The starting design was a nanobody (VHH) against a GyrI-like small molecule binding domain-containing protein.

Target sequence: MNMLEMVDAYFQDAGLYDGWTSQLQFWNDTGDGNEQFIVLQSNGGTQVMDELGGDFYFSLYVVGKHGQYNVADVDAKALEIIEYIKTHPIDSCVNYIQLQAPLGRPMLTEEKRPVHELLLRVVK

Starting nanobody: QLQLVETGGGLVKPGGSLRLSCVVSGFIVNENSMAWVRQAPGKELEWVSSISQTIRMIYYEDSVKGRFTISTDNAKNTLYLQMSSLKPEDTAVYYCARPLGVRSDDSSFVQHWGQGTQVTVSS

This is the structural model for those sequences.
């Protein structure tokens, strides 16, 4: 199981994807304004999968429904994920996971979906 | 071998235009977040613009919105910054960067930097 799959399992097993469409590496917007997404993207790192330990970096994008008034839902989800990481920095999927930077301001897509970006550091 | 090489800087009069290019090797521009960051003489680094094609996001710093356009060319693996309506306060060294994310307010979260290209706006 590669690092992307391990980090994906960490979030999936926690139930953090419940109610959200989870995707890997690329955001595929189906155009349904009532759909919301969590996209896990590998940002590379110092190591390729299957190596002895090292730092691996990921971005987790919490992408809301159409309309910037949905920012509260995106905020709430991002904060839920952050709290889970703080209280569960080690499990059977990862040796260590942490938020790499404080949560920034939400962004908007061209379609006016609010987005939070969570920057993650994962240690194997 | 990873490299980010900026070109296109120069001297231009106020109101003029320049296009900066950053040719990338060692990773695919459209599979990464990419950014332009600038530093005026004696000033701190300033985030100018960033783009991610994977999540279809573009960010602009407020002072450049409407004047600057960030884009990529996948066939050439190149990041661009089209600058128009240039002002003296745009004078800086402009760096191509591979940040950890589309919007980072902290340059310490940049994975790789180019060497920079000088832009000077003066009469």
């Amino acid at each position: 199981m590669n690092m992307l799959e391990m980090v994906d399992a960490y979030f999936q097993d926690a139930g953090l994807y419940d109610g959200w469409t989870s995707q890997l590496q690329f955001w595929n917007d189906t155009g349904d304004g009532n759909e919301q997404f969590i996209v896990l993207q590998s940002n590379g790192g110092t190591q390729v999968m299957d190596e002895l330990g090292g730092d691996f970096y990921f971005s987790l994008y919490v992408v809301g429904k159409h309309g910037q008034y949905n920012v509260a839902d995106v905020d709430a989800k991002a904060l839920e994920i952050i709290e889970y990481i703080k209280t569960h920095p080690i499990d059977s999927c990862v040796n260590y996971i942490q938020l790499q930077a404080p949560l920034g301001r939400p962004m908007l897509t061209e379609e006016k979906r609010p987005v939070h970006e969570l920057l993650l550091r994962v240690v194997k | 071998q990873l490299q980010l090489v900026e070109t296109g800087g120069g001297l231009v009069k106020p109101g003029g235009s320049l296009r900066l290019s950053c040719v990338v090797s060692g990773f695919i521009v459209n599979e990464n977040s990419m950014a332009w960051v600038r530093q005026a003489p004696g000033k701190e680094l300033e985030w100018v613009s960033s783009i991610s094609q994977t999540i279809r996001m573009i960010y602009y710093e407020d002072s450049v919105k409407g004047r600057f356009t960030i884009s990529t060319d996948n066939a050439k693996n190149t990041l661009y910054l089209q600058m128009s309506s240039l002002k003296p306060e745009d004078t800086a060294v402009y760096y191509c960067a591979r940040p950890l994310g589309v919007r980072s307010d902290d340059s310490s979260f940049v994975q790789h930097w180019g060497q920079g290209t000088q832009v000077t706006v003066s009469s």

All structures and changes in binding described here were computed, and none was measured. Residues are numbered sequentially along each chain, not by an antibody scheme.

The nanobody sat across the target's strands and neighbouring loops. Its Glu31, in CDR1, and Thr54, in CDR2, rested on target Phe26, and Thr54 also hydrogen bonded to target Gln41 and the Trp27 backbone. Further along CDR2, Ile55 lay against target Trp27 and Tyr61, and Met57 against target Met107, Leu108 and Thr109. In CDR3, the backbone of Leu100 bonded to target Asn43 and Ser59, and that of Val102 to target Glu117. Binder Phe109 covered target Gln100 and Ala101, while binder Gln111 bonded to the backbone of target Asn43.

## Round 1: position 56

Valine in place of Arg56 was predicted to be neutral. This CDR2 arginine had only grazed target Trp27 and Asp29, and valine made no lasting contact, so there was apparently little to lose at this stage. The starting design remained the current lead.

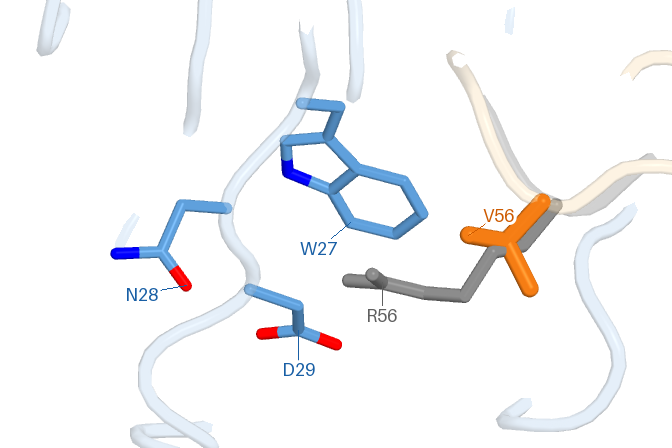
Valine in place of Arg56 near target Trp27 and Asp29, with the old side chain gray, the new one orange and target residues blue. Only one of the repeated predictions is pictured each time, with dashes for its possible hydrogen bonds; the description keeps to bonds found in a majority of the models.

## Round 2: position 54

Aspartate in place of Thr54 was predicted to be deleterious. The variant could not be placed reliably on the target, leaving its contacts unknown. Threonine had lain against target Phe26, and a charge may be costly to bury beside that ring. Thr54 stayed.

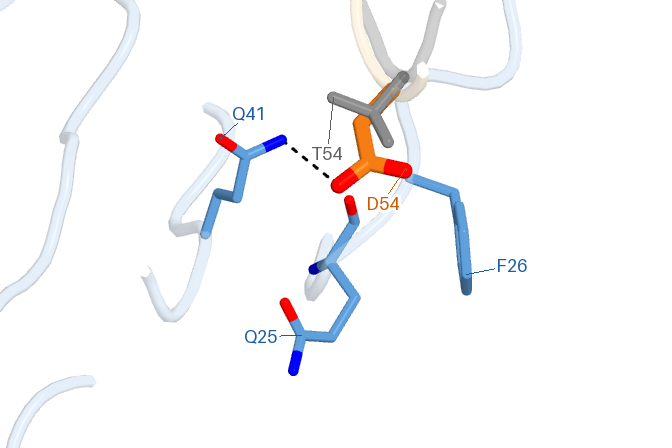
Aspartate in place of Thr54, with target Gln25, Phe26 and Gln41.

## Round 3: position 57

Leucine in place of Met57 was predicted to be beneficial. This CDR2 position kept its contacts with target Met107 and Thr109, gave up Leu108, and gained Tyr61 and Val115. The branched side chain probably fitted this largely hydrophobic patch on the strands more closely. The variant became the current lead.

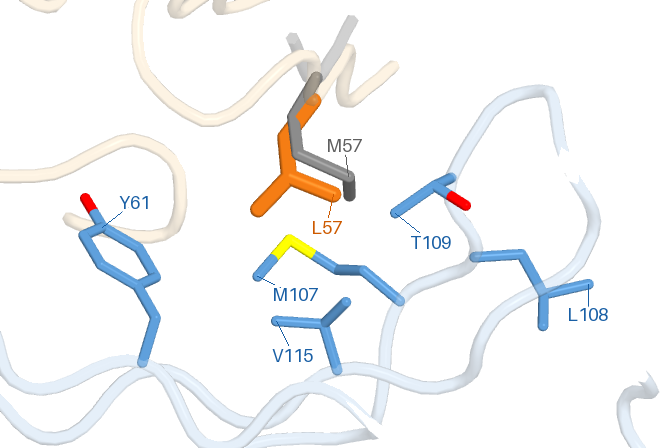
Leucine in place of Met57, with target Tyr61, Met107, Leu108, Thr109 and Val115.

## Round 4: positions 31, 55 and 103

Valine in place of Glu31, tryptophan in place of Ile55 and methionine in place of Arg103 were together predicted to be strongly deleterious. In the current lead, Glu31 had no stable contact, but Ile55 nestled among target Trp27, Val39 and Tyr61. Arg103, in CDR3, touched target Gly104 and Met107 and hydrogen bonded to target Glu117 and the Pro102 backbone.

No dependable binding mode emerged for the variant. Tryptophan may have overfilled the space at position 55, though this round could not separate the three mutations. None was kept.

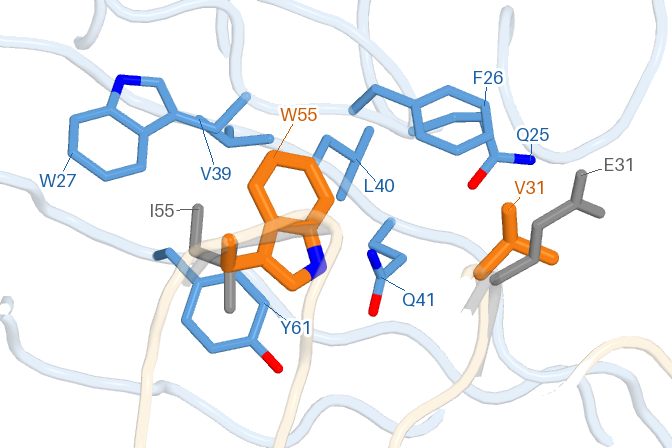
Tryptophan in place of Ile55 and valine in place of Glu31, overlaid on the earlier design's pose near target Phe26, Trp27, Val39 and Tyr61.

## Round 5: positions 55, 103 and 104

The combination of methionine in place of Ile55, glutamine in place of Arg103 and alanine in place of Ser104 was predicted to be beneficial. Met55 retained target Trp27, Val39 and Tyr61 and also reached Gln41. Gln103 bonded to the backbone of target Arg105 instead of Pro102 and left Gly104, while holding on to Met107 and Glu117. Ala104, like the serine, only brushed target Glu117 and Leu119.

Elsewhere, binder Leu100 and Val102 picked up contacts with target Leu119 and Met107, respectively, and binder Thr54 lost its backbone bond to target Trp27. Closer packing may have outweighed that loss, but no single mutation could be credited. All three passed into the current lead.

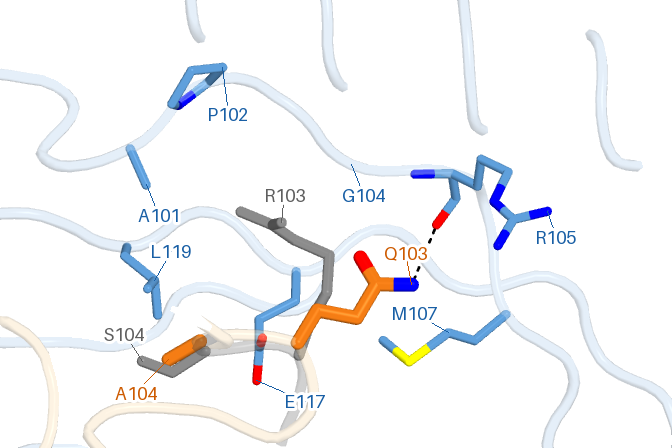
Glutamine in place of Arg103 and alanine in place of Ser104, with target Pro102, Arg105, Met107, Glu117 and Leu119.

## Round 6: positions 54, 102 and 103

With leucine in place of Thr54, proline in place of Val102 and aspartate in place of Gln103, the predicted effect was strongly deleterious. The modelled complex was too uncertain to show new contacts. Proline lacks the amide hydrogen with which Val102 presumably bonded to target Glu117, and aspartate would bring a negative charge near that same glutamate. Leucine might also have fitted poorly beside target Phe26. The cause remained unresolved, and the current lead was unchanged.

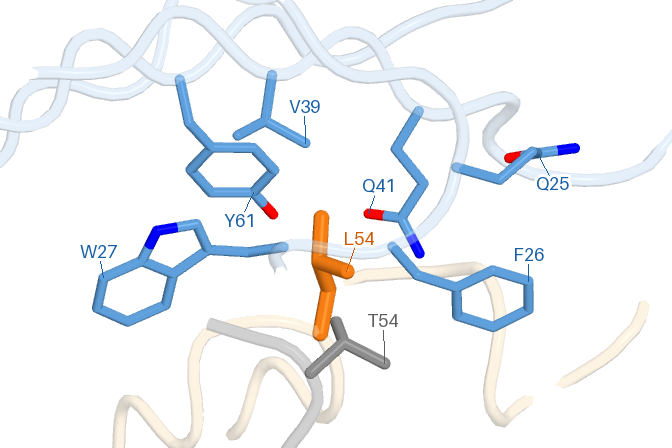
Leucine in place of Thr54, with target Phe26, Trp27 and Gln41.

## Round 7: position 54

Isoleucine in place of Thr54 was predicted to be beneficial. It stayed against target Phe26 but gave up the hydrogen bond to Gln41, while binder Arg56 gained contact with target Glu111. Isoleucine keeps threonine's branching next to the backbone and offers the aromatic ring more nonpolar surface, a plausible advantage that also fits the result with aspartate. Ile54 joined the current lead.

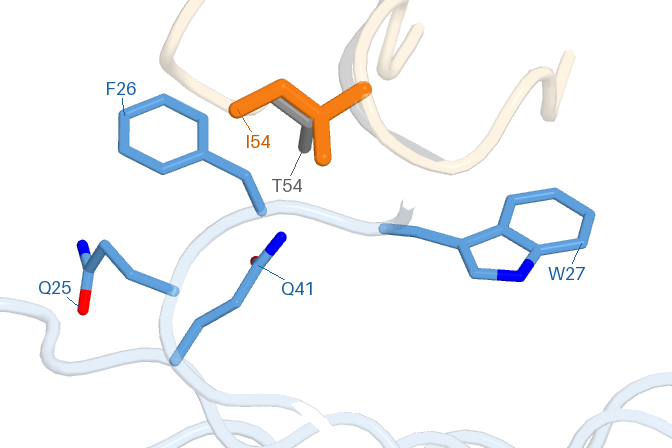
Isoleucine in place of Thr54, with target Phe26, Trp27 and Gln41.

## Round 8: positions 31, 56 and 57

A strongly deleterious effect was predicted for valine in place of Glu31, serine in place of Arg56 and arginine in place of Leu57. In the current lead, Glu31 touched target Phe26. Arg56 by now lay against target Trp27, formed salt bridges with target Glu110 and Glu111, and shared a backbone hydrogen bond with Glu110.

The variant had no trustworthy placement. Serine could not supply those salt bridges, and arginine would carry charge into the hydrophobic site of Leu57, so either might have contributed. The mutations were dropped.

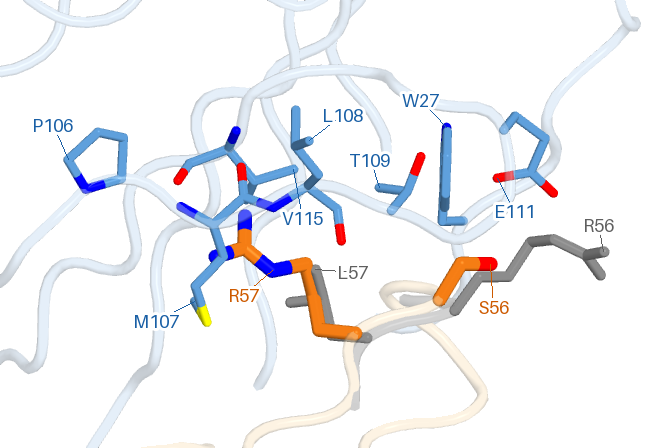
Serine in place of Arg56 and arginine in place of Leu57, overlaid on the earlier design's pose near target Trp27, Met107, Glu111 and Val115.

## Round 9: positions 33, 56 and 104

Arginine in place of Ser33, tyrosine in place of Arg56 and glycine in place of Ala104 were jointly predicted to be strongly deleterious. In CDR1, where serine had hardly reached the target, Arg33 hydrogen bonded to target Gln41, Asn43 and Tyr61. Binder Gln103 also gained contact with target Gly104 and Arg105. However, Tyr56 kept only target Trp27, the new glycine made no persistent contact, and binder Glu31 left target Phe26.

The new hydrogen bonds may not have repaid the lost salt bridges and the cost of burying an arginine, although the individual effects were not isolated. The current lead stood.

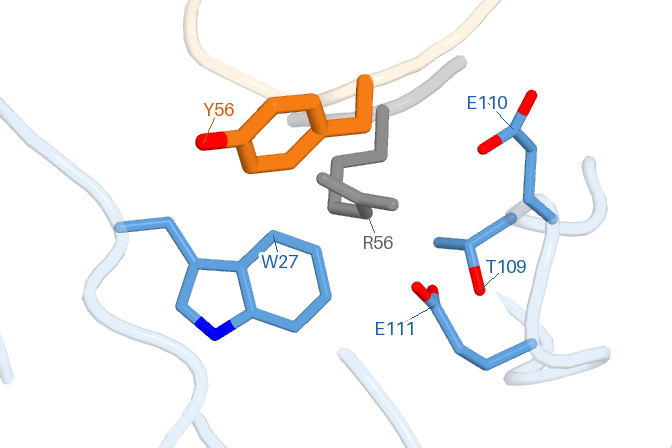
Tyrosine in place of Arg56, with target Trp27, Glu110 and Glu111.

## Round 10: position 100

Phenylalanine in place of Leu100 was predicted to be deleterious. Its backbone still bonded to target Asn43 and Ser59, and its side chain still met Tyr57, but it traded packing against Asn43 for Leu119. Binder Arg56 also lost its salt bridge to target Glu110, suggesting that the larger ring shifted how the nanobody sat. Leucine was retained.

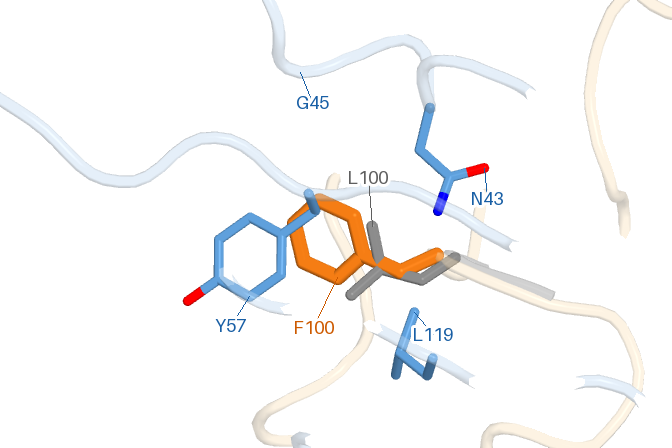
Phenylalanine in place of Leu100, with target Asn43, Tyr57 and Leu119.

## Round 11: positions 57, 102 and 109

For valine in place of Leu57, alanine in place of Val102 and histidine in place of Phe109, the prediction was strongly deleterious. Val57 no longer reached target Tyr61 or Val115. Ala102 kept the backbone bond to target Glu117 but lost Met107, and His109 only skimmed target Gln100, where phenylalanine had covered both Gln100 and Ala101.

Binder Met55 and Arg56 also lost touch with target Gln41 and Trp27, respectively. Thinner packing across several sites was the likely cause, and none of the mutations was carried forward.

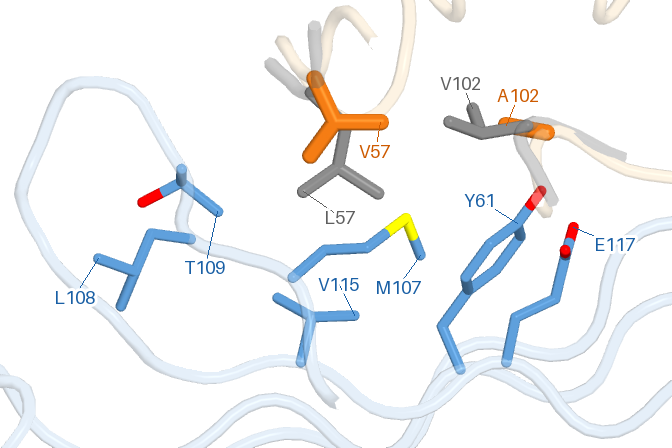
Valine in place of Leu57 and alanine in place of Val102, with target Tyr61, Met107, Val115 and Glu117.

## Round 12: position 103

Valine in place of Gln103 was predicted to be deleterious. It lay against target Met107 and Glu117 and preserved the backbone bond to Glu117, but its nonpolar side chain could not bond to the backbone of target Arg105. That polar contact was apparently worth more than the added packing. Gln103 stayed.

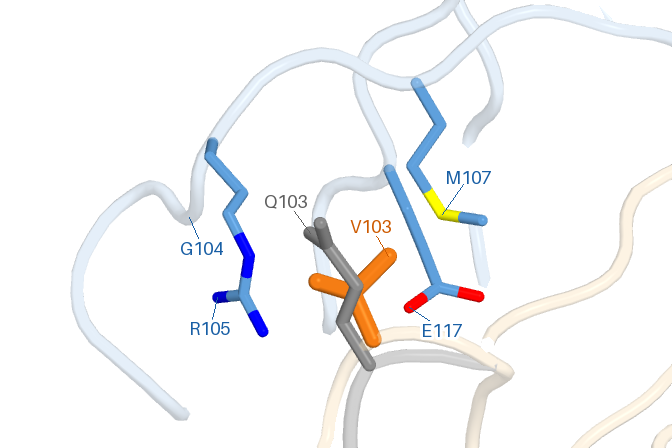
Valine in place of Gln103, with target Arg105, Met107 and Glu117.

## Round 13: position 55

On its own, tryptophan in place of Met55 was predicted to be strongly deleterious. Methionine had fitted among target Trp27, Val39, Gln41 and Tyr61, whereas the variant found no convincing position, as in round 4. The rigid indole was probably too large for this site, though no contacts were available to confirm that. Met55 was kept.

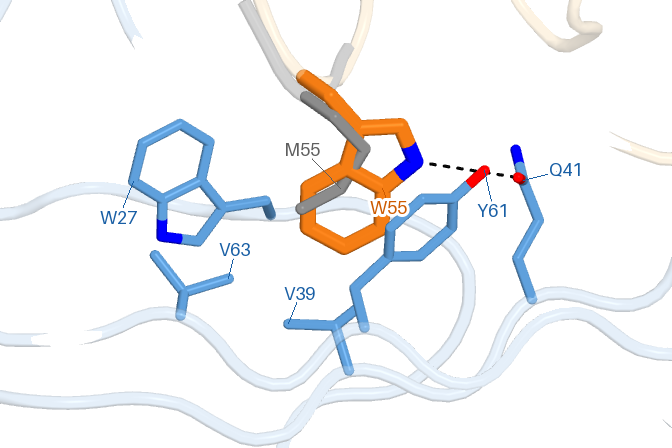
Tryptophan in place of Met55, with target Trp27, Val39, Gln41 and Tyr61.

## Round 14: position 100

The prediction for tyrosine in place of Leu100 was deleterious. The backbone bonds to target Asn43 and Ser59 survived, as did contact with Tyr57, but packing against Asn43 was lost, just as with phenylalanine. The site seemed to suit leucine's shape better than a flat ring, and Leu100 remained.

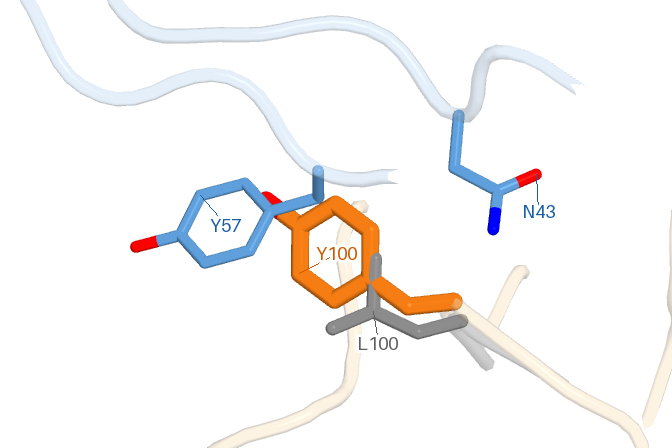
Tyrosine in place of Leu100, with target Asn43 and Tyr57.

## Round 15: position 57

Tryptophan in place of Leu57 was predicted to be strongly deleterious. It touched target Tyr61, Met107 and Val115 but lost Thr109. Beside it, binder Arg56 lost both its backbone bond and its salt bridge to target Glu110, and binder Met55 lost target Gln41. The extra bulk probably displaced CDR2, and the mutation was not kept.

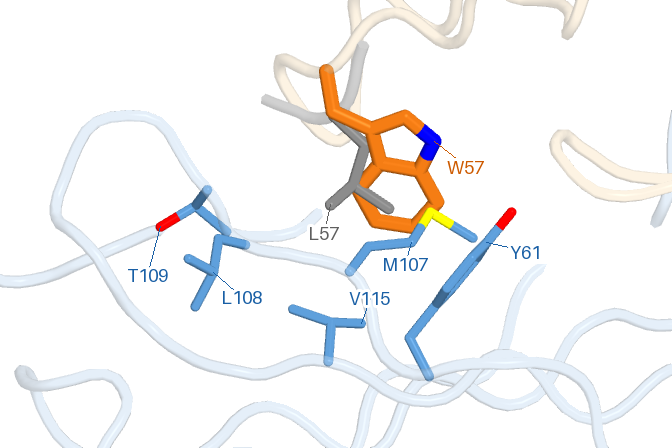
Tryptophan in place of Leu57, with target Tyr61, Met107, Thr109 and Val115.

## The final design

The best design was the lead from round 7, which was predicted to bind far better than the start. It carried isoleucine in place of Thr54, methionine in place of Ile55, leucine in place of Met57, glutamine in place of Arg103 and alanine in place of Ser104, and its interface was modelled with confidence.

Final nanobody: QLQLVETGGGLVKPGGSLRLSCVVSGFIVNENSMAWVRQAPGKELEWVSSISQIMRLIYYEDSVKGRFTISTDNAKNTLYLQMSSLKPEDTAVYYCARPLGVQADDSSFVQHWGQGTQVTVSS

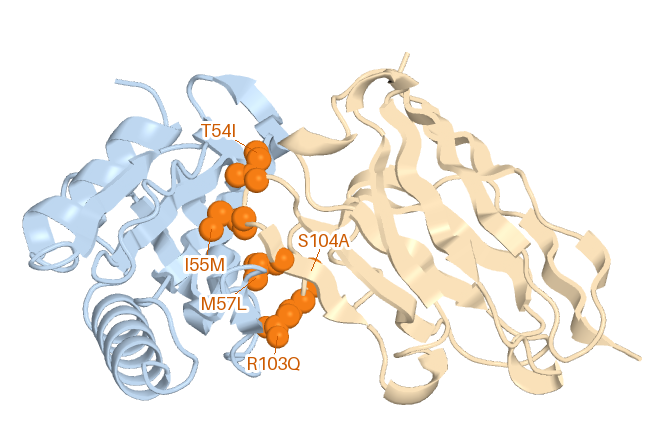
The whole final complex, with the target pale blue, the binder pale orange and side chains that differ from the start as orange spheres.

The predictions favored medium-sized hydrophobic side chains in CDR2: Ile54 against target Phe26, Met55 among target Trp27, Val39, Gln41 and Tyr61, and Leu57 on target Tyr61, Met107, Thr109 and Val115. Met55 arrived with two other mutations, so its own benefit was uncertain. Binder Arg56 was replaceable at first but later paired with target Glu110 and Glu111, suggesting a role for positive charge there.

In CDR3, they favored leucine over an aromatic ring at position 100, and a side chain at 103 able to hydrogen bond to the target's backbone. Binder Val102 and Phe109 supplied nonpolar packing, while the backbone at 100, 102 and 103 anchored the loop to target Asn43, Ser59 and Glu117. The predictions argued against tryptophan at binder positions 55 or 57 and aspartate at 54. On the weaker evidence of combined mutations, they also discouraged charge at 57, proline at 102, aspartate at 103 and shrinking several hydrophobic side chains at once.